Edits to a minibinder against a clostridial HRDC domain-containing protein

The target is an HRDC domain-containing protein from an unclassified Clostridium.

Target sequence: MIKNNPKSKEELLNIKGIGKVKVDKYGDEILEAISRNDPKEKLHLALKEYRYNKSKAEEIQAYMVFTNDVLNQIVEKCPKNQDELIIIKGLGKVKIDKYGNDILEIVKRYNEI

Starting binder: SVRLTDDDREDLEDAKKDLREKIKNGMSASEALREVMKAIAETMANPEKVRLFEVELRELIKEILSQ

This is the structural model for those sequences.
């Protein structure tokens, strides 16, 4: 039983029922599928899509919605309420007022609670 | 020293595009730089990266004005 998703072929070999032959043959595909189903990767993609849609709707560039630095902090910290959004550096009050509730809803959707 | 990551360079390319469009649409280079840098400073926590962005954007302005 793996507590963390395997990120390499060596870690795949730790999974019961997966031998070296299967890892050599299918390992890259297995690792890609695991990464694609990772909740943090799903959250990252959802926030990128949200930012793109907002940038298009407001006719501004994506960095003006929020930078990748802010986006990565949201994925890492998984804020659950506006008080936790305030802690994210580079996400000021104006942006929290404008995008905060949408960000929190997206985080909730992918946090599996 | 601080280096720009691939994620930072993606943001920088968006900022460069924004700067080009502002100048193309008639904004002065100095006003366009000021607006783009204000937006960057409001969303980046690391001031050293903000300064690196400014250096890159000023180089872009030199290229635009030399055409």
């Amino acid at each position: 039983m793996i507590k963390n998703n395997p990120k390499s072929k060596e870690e795949l070999l730790n999974i019961k029922g997966i031998g070296k032959v299967k890892v050599d043959k299918y390992g890259d595909e297995i690792l890609e599928a695991i990464s694609r189903n990772d909740p943090k990767e799903k959250l990252h993609l959802a926030l990128k899509e949200y930012r793109y849609n907002k940038s298009k709707a407001e006719e501004i560039q994506a960095y003006m919605v929020f930078t990748n630095d802010v986006l990565n902090q949201i994925v890492e910290k998984c804020p659950k309420n506006q008080d936790e959004l305030i802690i994210i550096k580079g996400l000021g009050k104006v942006k929290i007022d404008k995008y905060g509730n949408d960000i929190l809803e997206i985080v909730k959707r992918y946090n599996e609670i | 020293s601080v280096r720009l990551t691939d994620d930072d360079r993606e943001d920088l390319e968006d900022a460069k595009k924004d700067l080009r469009e502002k100048i193309k649409n008639g904004m002065s280079a100095s006003e366009a730089l000021r607006e783009v840098m204000k937006a960057i400073a409001e969303t980046m926590a690391n001031p050293e990266k903000v300064r690196l962005f400014e250096v890159e954007l000023r180089e872009l302005i030199k290229e635009i004005l030399s055409q």

Every structure and every verdict on binding here comes from computation, not measurement.

1. The starting binder, our first reference, is altered by I40L, T43N, M44Q and A45G, and its predicted grip tightens. Binder Asn43 keeps the backbone hydrogen bond to target Thr67 and now hydrogen-bonds to target Lys95, where threonine only packed. In the binder's loop, Gln44 rests on target Asp69, and Gly45 trades contact with target Lys89 for a backbone bond to Asp69. Binder Leu40 stays against target Tyr63. The new polar contacts plausibly outweigh a bond lost between binder Asp11 and target Asn68. All four edits carry forward.

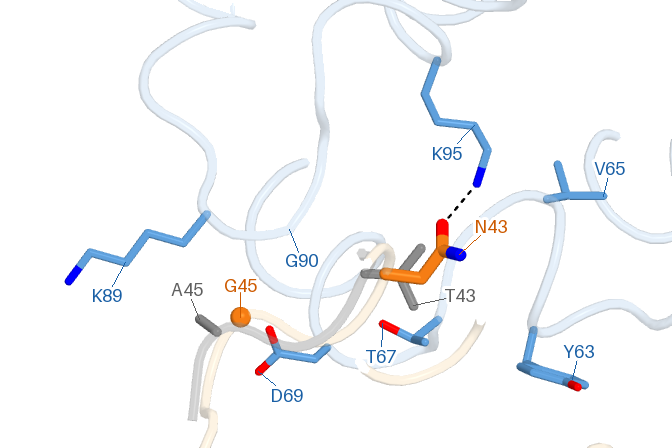
T43N and A45G near target Thr67, Asp69 and Lys95, with old side chains gray, new ones orange and target residues blue. Dashes in these pictures mark polar contacts in a single prediction; the discussion ignores those that don't recur across predictions.

2. For D14K, D18L and N43R, the predicted effect on binding is strongly unfavorable. No reliable pose emerges, so we must reason from the reference. There, both binder aspartates lie against target Tyr63, and Asp18 hydrogen-bonds to it, which a leucine side chain cannot do. The reference stays.

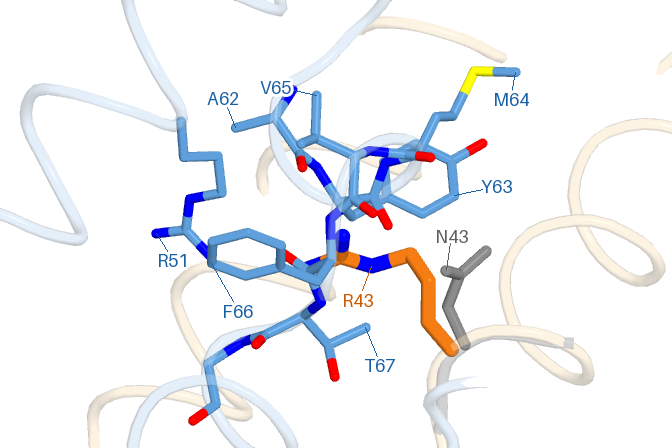
N43R overlaid on the reference pose, near target Met64 and Thr67.

3. Judged against the reference, the variant with D18L, E21W and V36G has a far looser predicted hold and cannot be placed with confidence. The binder again gives up Asp18's bond to target Tyr63. Its Glu21 had no steady contact and Val36 only grazed that ring, but glycine may destabilize the second helix.

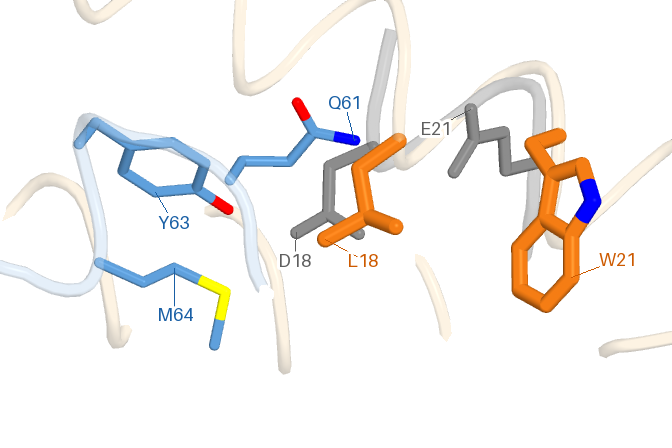
D18L and E21W overlaid on the reference pose, near target Gln61, Tyr63 and Met64.

4. The expectation is that A15L with V36Y weakens binding greatly, and the model settles on no clear arrangement. Both binder positions border target Tyr63, one from each helix. Enlarging them together may fill the space the ring needs.

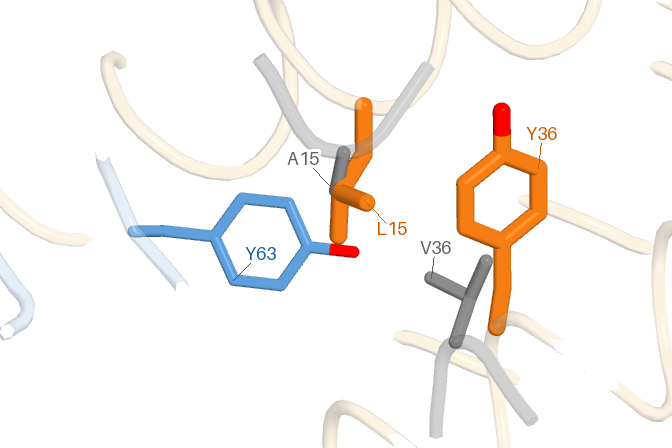
A15L and V36Y beside target Tyr63.

5. Summary for D14P and A39R: a large predicted setback. Binder Arg39 touches target Met64 instead of Tyr63 and brings positive charge close to target Lys95. Binder Pro14 still meets Tyr63, but proline lacks the backbone NH that a helix relies on, and binder Asp18 stops packing on the ring. New contacts, including a salt bridge from binder Asp11 to target Arg51, do not appear to compensate.

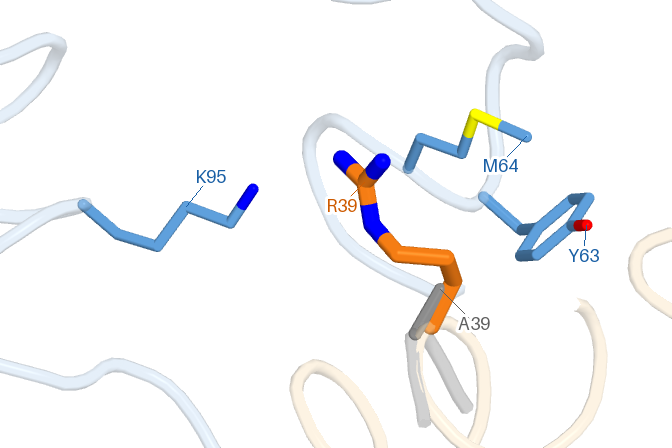
A39R with target Tyr63, Met64 and Lys95.

6. With E10R and A15Q, the interface is predicted to bind much worse, and its geometry is uncertain. Binder Glu10 formed a salt bridge with target Lys48 and a hydrogen bond with target Asn68, so arginine could turn attraction into repulsion. Binder Gln15 also adds bulk beside target Tyr63.

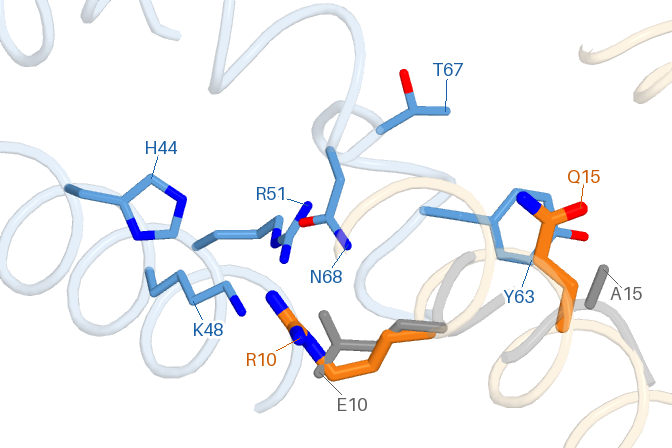
E10R and A15Q overlaid on the reference pose, near target Lys48, Tyr63 and Asn68.

7. The binder is altered by D18I and V36M, and its modelled grip loosens sharply, leaving no trustworthy pose. Like leucine, isoleucine cannot replace binder Asp18's hydrogen bond to target Tyr63, while the longer Met36 may crowd the ring. An aromatic neighbor does not guarantee that a hydrophobic edit will help.

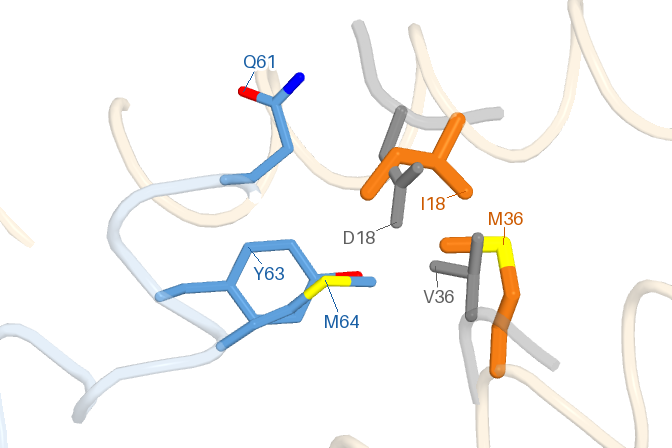
D18I and V36M near target Gln61, Tyr63 and Met64.

8. The computed effect of D7N, D14E, A15E and D18K is heavily unfavorable, with no dependable placement. Binder Asp7 was hydrogen-bonded to target Asn68 and Asn72. The other edits put three longer, charged side chains around target Tyr63, probably a poor fit, though the blame cannot be divided.

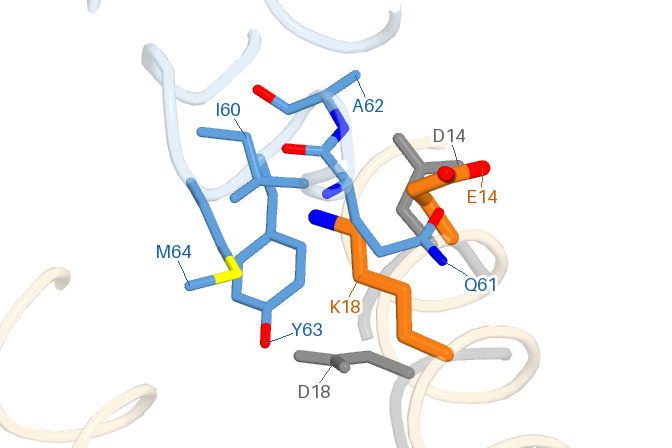
D18K and D14E overlaid on the reference pose, near target Gln61, Ala62 and Tyr63.

9. Against the reference, the variant with R3H, K17R and D18H has a firmer predicted hold. Binder His18 keeps aspartate's contacts with target Gln61 and Tyr63, hydrogen bond included, and also reaches target Met64, as binder Asn43 now does. Histidine offers a flat packing surface together with polar nitrogens. Binder His3 and Arg17 make no steady contact, so His18 is the likeliest contributor, though it is not tested alone. This variant becomes the reference.

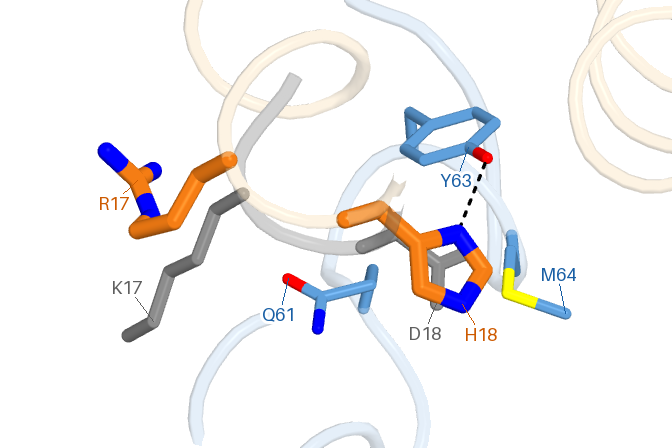
D18H and K17R near target Gln61, Tyr63 and Met64.

10. Together, E10Q, A15D, H18T and G45N are expected to weaken binding severely, and no convincing complex forms in the model. The binder loses the charge that paired with target Lys48 and the histidine ring that met Tyr63 and Met64. It also puts a charge against Tyr63 and replaces the flexible glycine bonded to target Asp69. Any of these could matter.

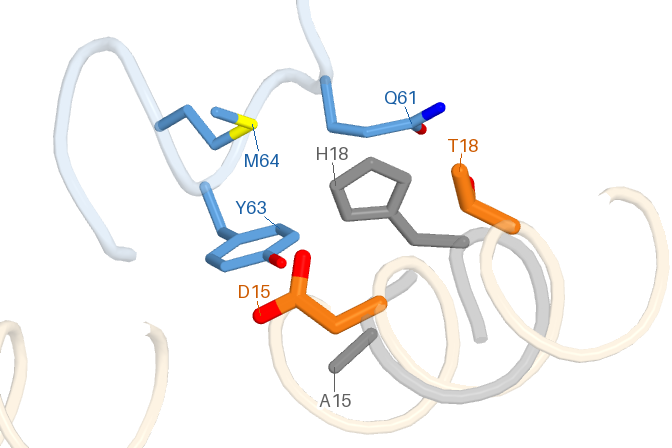
H18T and A15D overlaid on the reference pose, near target Gln61, Tyr63 and Met64.

11. Summary for E42Q and N43T: a predicted setback, though a milder one. Binder Thr43 keeps its contacts with target Met64 and Thr67 and bonds to the backbone of Tyr63, but loses the hydrogen bond to Lys95. Binder Gln42 only brushes the target. Although binder Asp11 regains a bond to target Asn68, the result suggests that asparagine's reach to Lys95 is worth keeping.

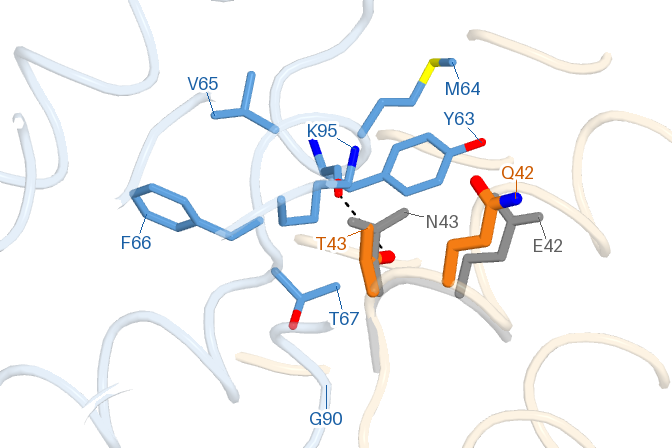
N43T and E42Q near target Tyr63, Thr67 and Lys95.

12. With E10D and D11E, the interface binds far worse in the prediction. Both edits preserve charge, yet binder Asp10 leaves target Lys48 and Asn68 for Gly19, Val21 and Lys22, and binder Asp6 pairs with target Lys25. Binder Glu11 keeps the old contacts and adds target Tyr63. The pose seems to have shifted, suggesting that side-chain length matters here as well as charge.

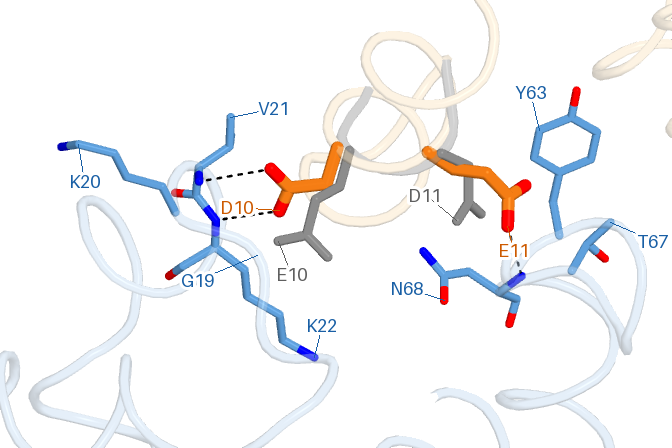
D11E and E10D, with the old binder overlaid on the new pose, near target Val21, Lys22, Tyr63 and Asn68.

13. The binder is altered by D14F, A15I and A39E, and its predicted grip slackens so much that the pose is unresolved. In the current reference, binder Asp14 hydrogen-bonds to the backbone of target Ala62 and Tyr63, a job phenylalanine's side chain cannot do. Both alanines beside Tyr63 also give way to bulkier residues.

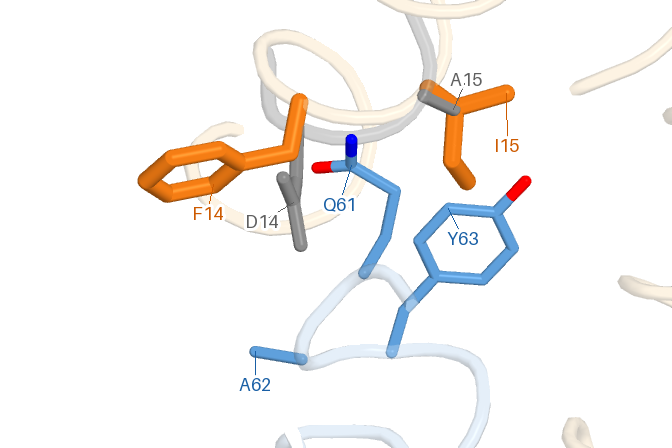
D14F and A15I near target Gln61, Ala62 and Tyr63.

14. For D11Y, D14H and V36G, the modelled effect is very unfavorable, and the binder finds no definite position. Its Asp11 and Asp14 both bonded to target backbone, at Asn68 and at Ala62 and Tyr63 respectively. Rings probably cannot approach the main chain as a short carboxylate does.

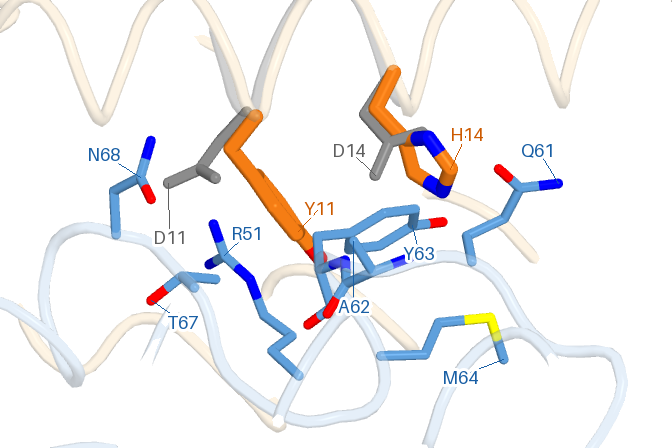
D11Y and D14H overlaid on the reference pose, near target Ala62, Tyr63 and Asn68.

15. Compared with the reference, the variant with D11N and Q44E has a much looser predicted hold and no credible pose. Binder Asn11 keeps aspartate's size but drops its charge, perhaps weakening the bond to target Asn68's backbone. Binder Glu44 would set a negative charge against target Asp69.

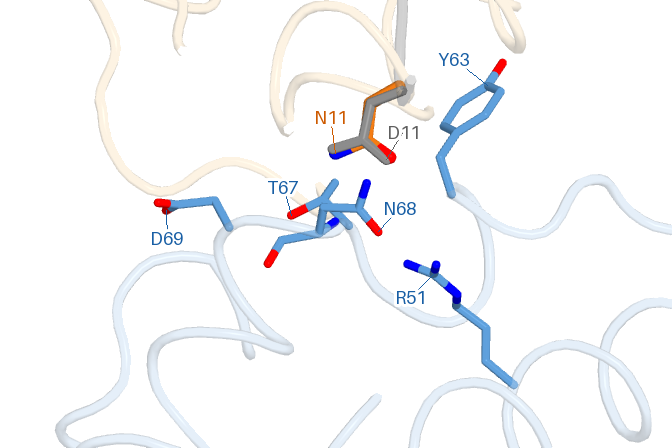
D11N near target Thr67, Asn68 and Asp69.

16. The forecast is that H3R, H18D, A29P and Q44M weaken binding substantially. Three of these restore starting residues. Binder Asp18 still bonds to target Tyr63, but neither it nor Asn43 packs on target Met64, and binder Met44 loses target Asp69. Binder Pro29 has no steady target contact but might disturb its helix, so the reversions may not explain everything.

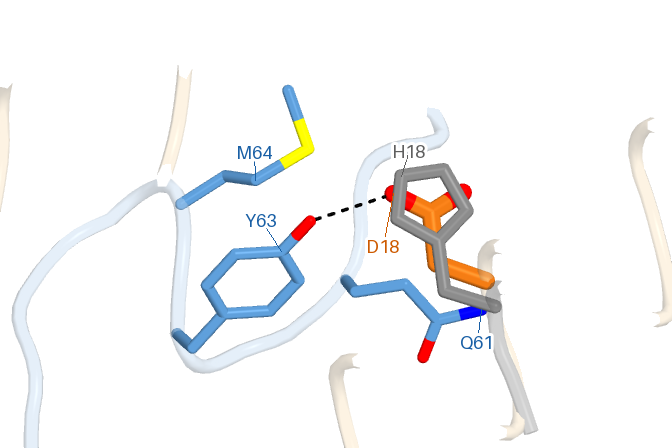
H18D beside target Gln61, Tyr63 and Met64.

17. Summary for D6A and Q44H: a predicted improvement. Binder His44 packs on target Thr67 as well as Asp69, plausibly because its ring offers a broader face than glutamine. Binder Asp11 gains a bond to the backbone of target Asp69, and binder Asp14 gains bonds to target Gln61. Binder position 6 makes no steady contact either way, though alanine may stabilize the helix. Both edits enter the reference.

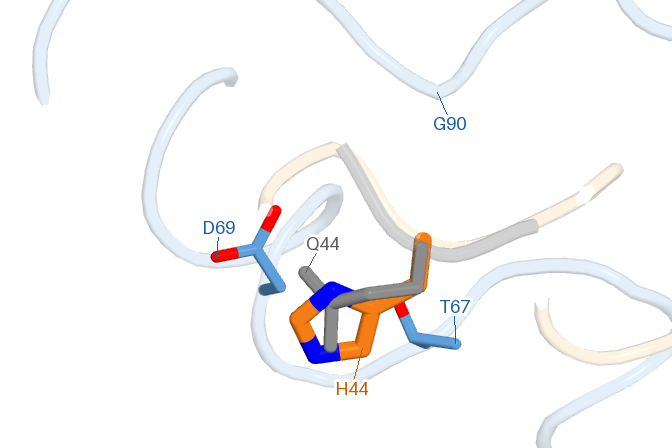
Q44H near target Thr67, Asp69 and Gly90.

18. With D11G, A39S, E42D and N43R, the interface is computed to bind far worse, and no pose is well supported. Binder Gly11 has no side chain to bond with the backbone of target Asn68 and Asp69. Binder Ser39 adds polarity against target Tyr63 and Met64, and binder Arg43 may repel target Lys95. Binder position 42 had little contact to lose.

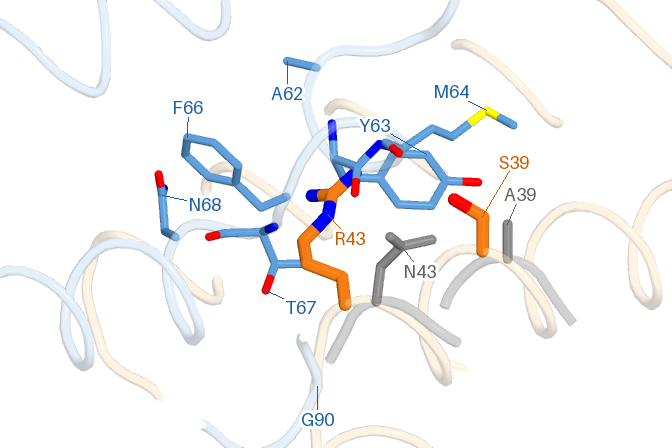
N43R and A39S overlaid on the reference pose, near target Tyr63, Met64 and Thr67.

The best design is variant 17. It carries R3H, D6A, K17R, D18H, I40L, T43N, M44H and A45G, has a confidently modelled interface, and is predicted to bind far better than the start.

Final binder: SVHLTADDREDLEDAKRHLREKIKNGMSASEALREVMKALAENHGNPEKVRLFEVELRELIKEILSQ

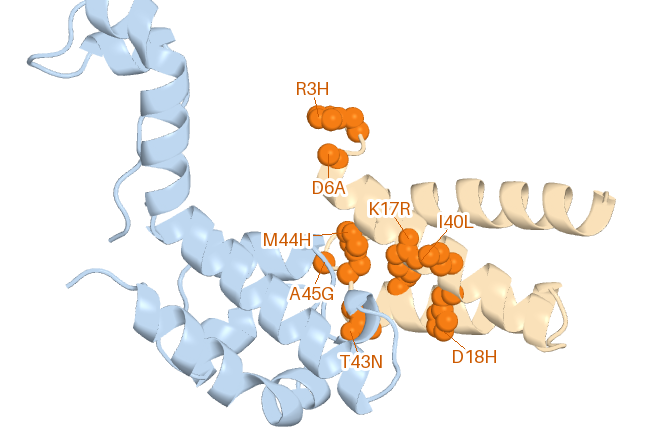
The final complex, with the target pale blue, the binder pale orange and side chains that differ from the start as orange spheres.

The predictions favor a binder that closely surrounds target Tyr63, although edits always came in groups and each preference is an inference. That means small alanines at binder positions 15 and 39, leucine at 40, valine retained at 36, and a histidine at 18 that both hydrogen-bonds to the tyrosine and packs on target Met64.

They also favor acids of particular lengths along the binder's first helix: Asp7 by target Asn68 and Asn72, Glu10 paired with target Lys48, and Asp11 and Asp14 bonded to target backbone. At the end of the second helix, the preferred set is Asn43 reaching target Lys95, His44 lying on target Thr67 and Asp69, and Gly45 bonding to Asp69 through its backbone.

The edits to avoid, on these predictions, are extra bulk at binder positions 15, 36 and 39, purely hydrophobic residues at 18, changes of length or charge at 10, 11 and 14, and proline or glycine introduced within the helices. Positive charge facing target Lys48 or Lys95 also looks unfavorable, as does an acid at binder position 44 beside target Asp69.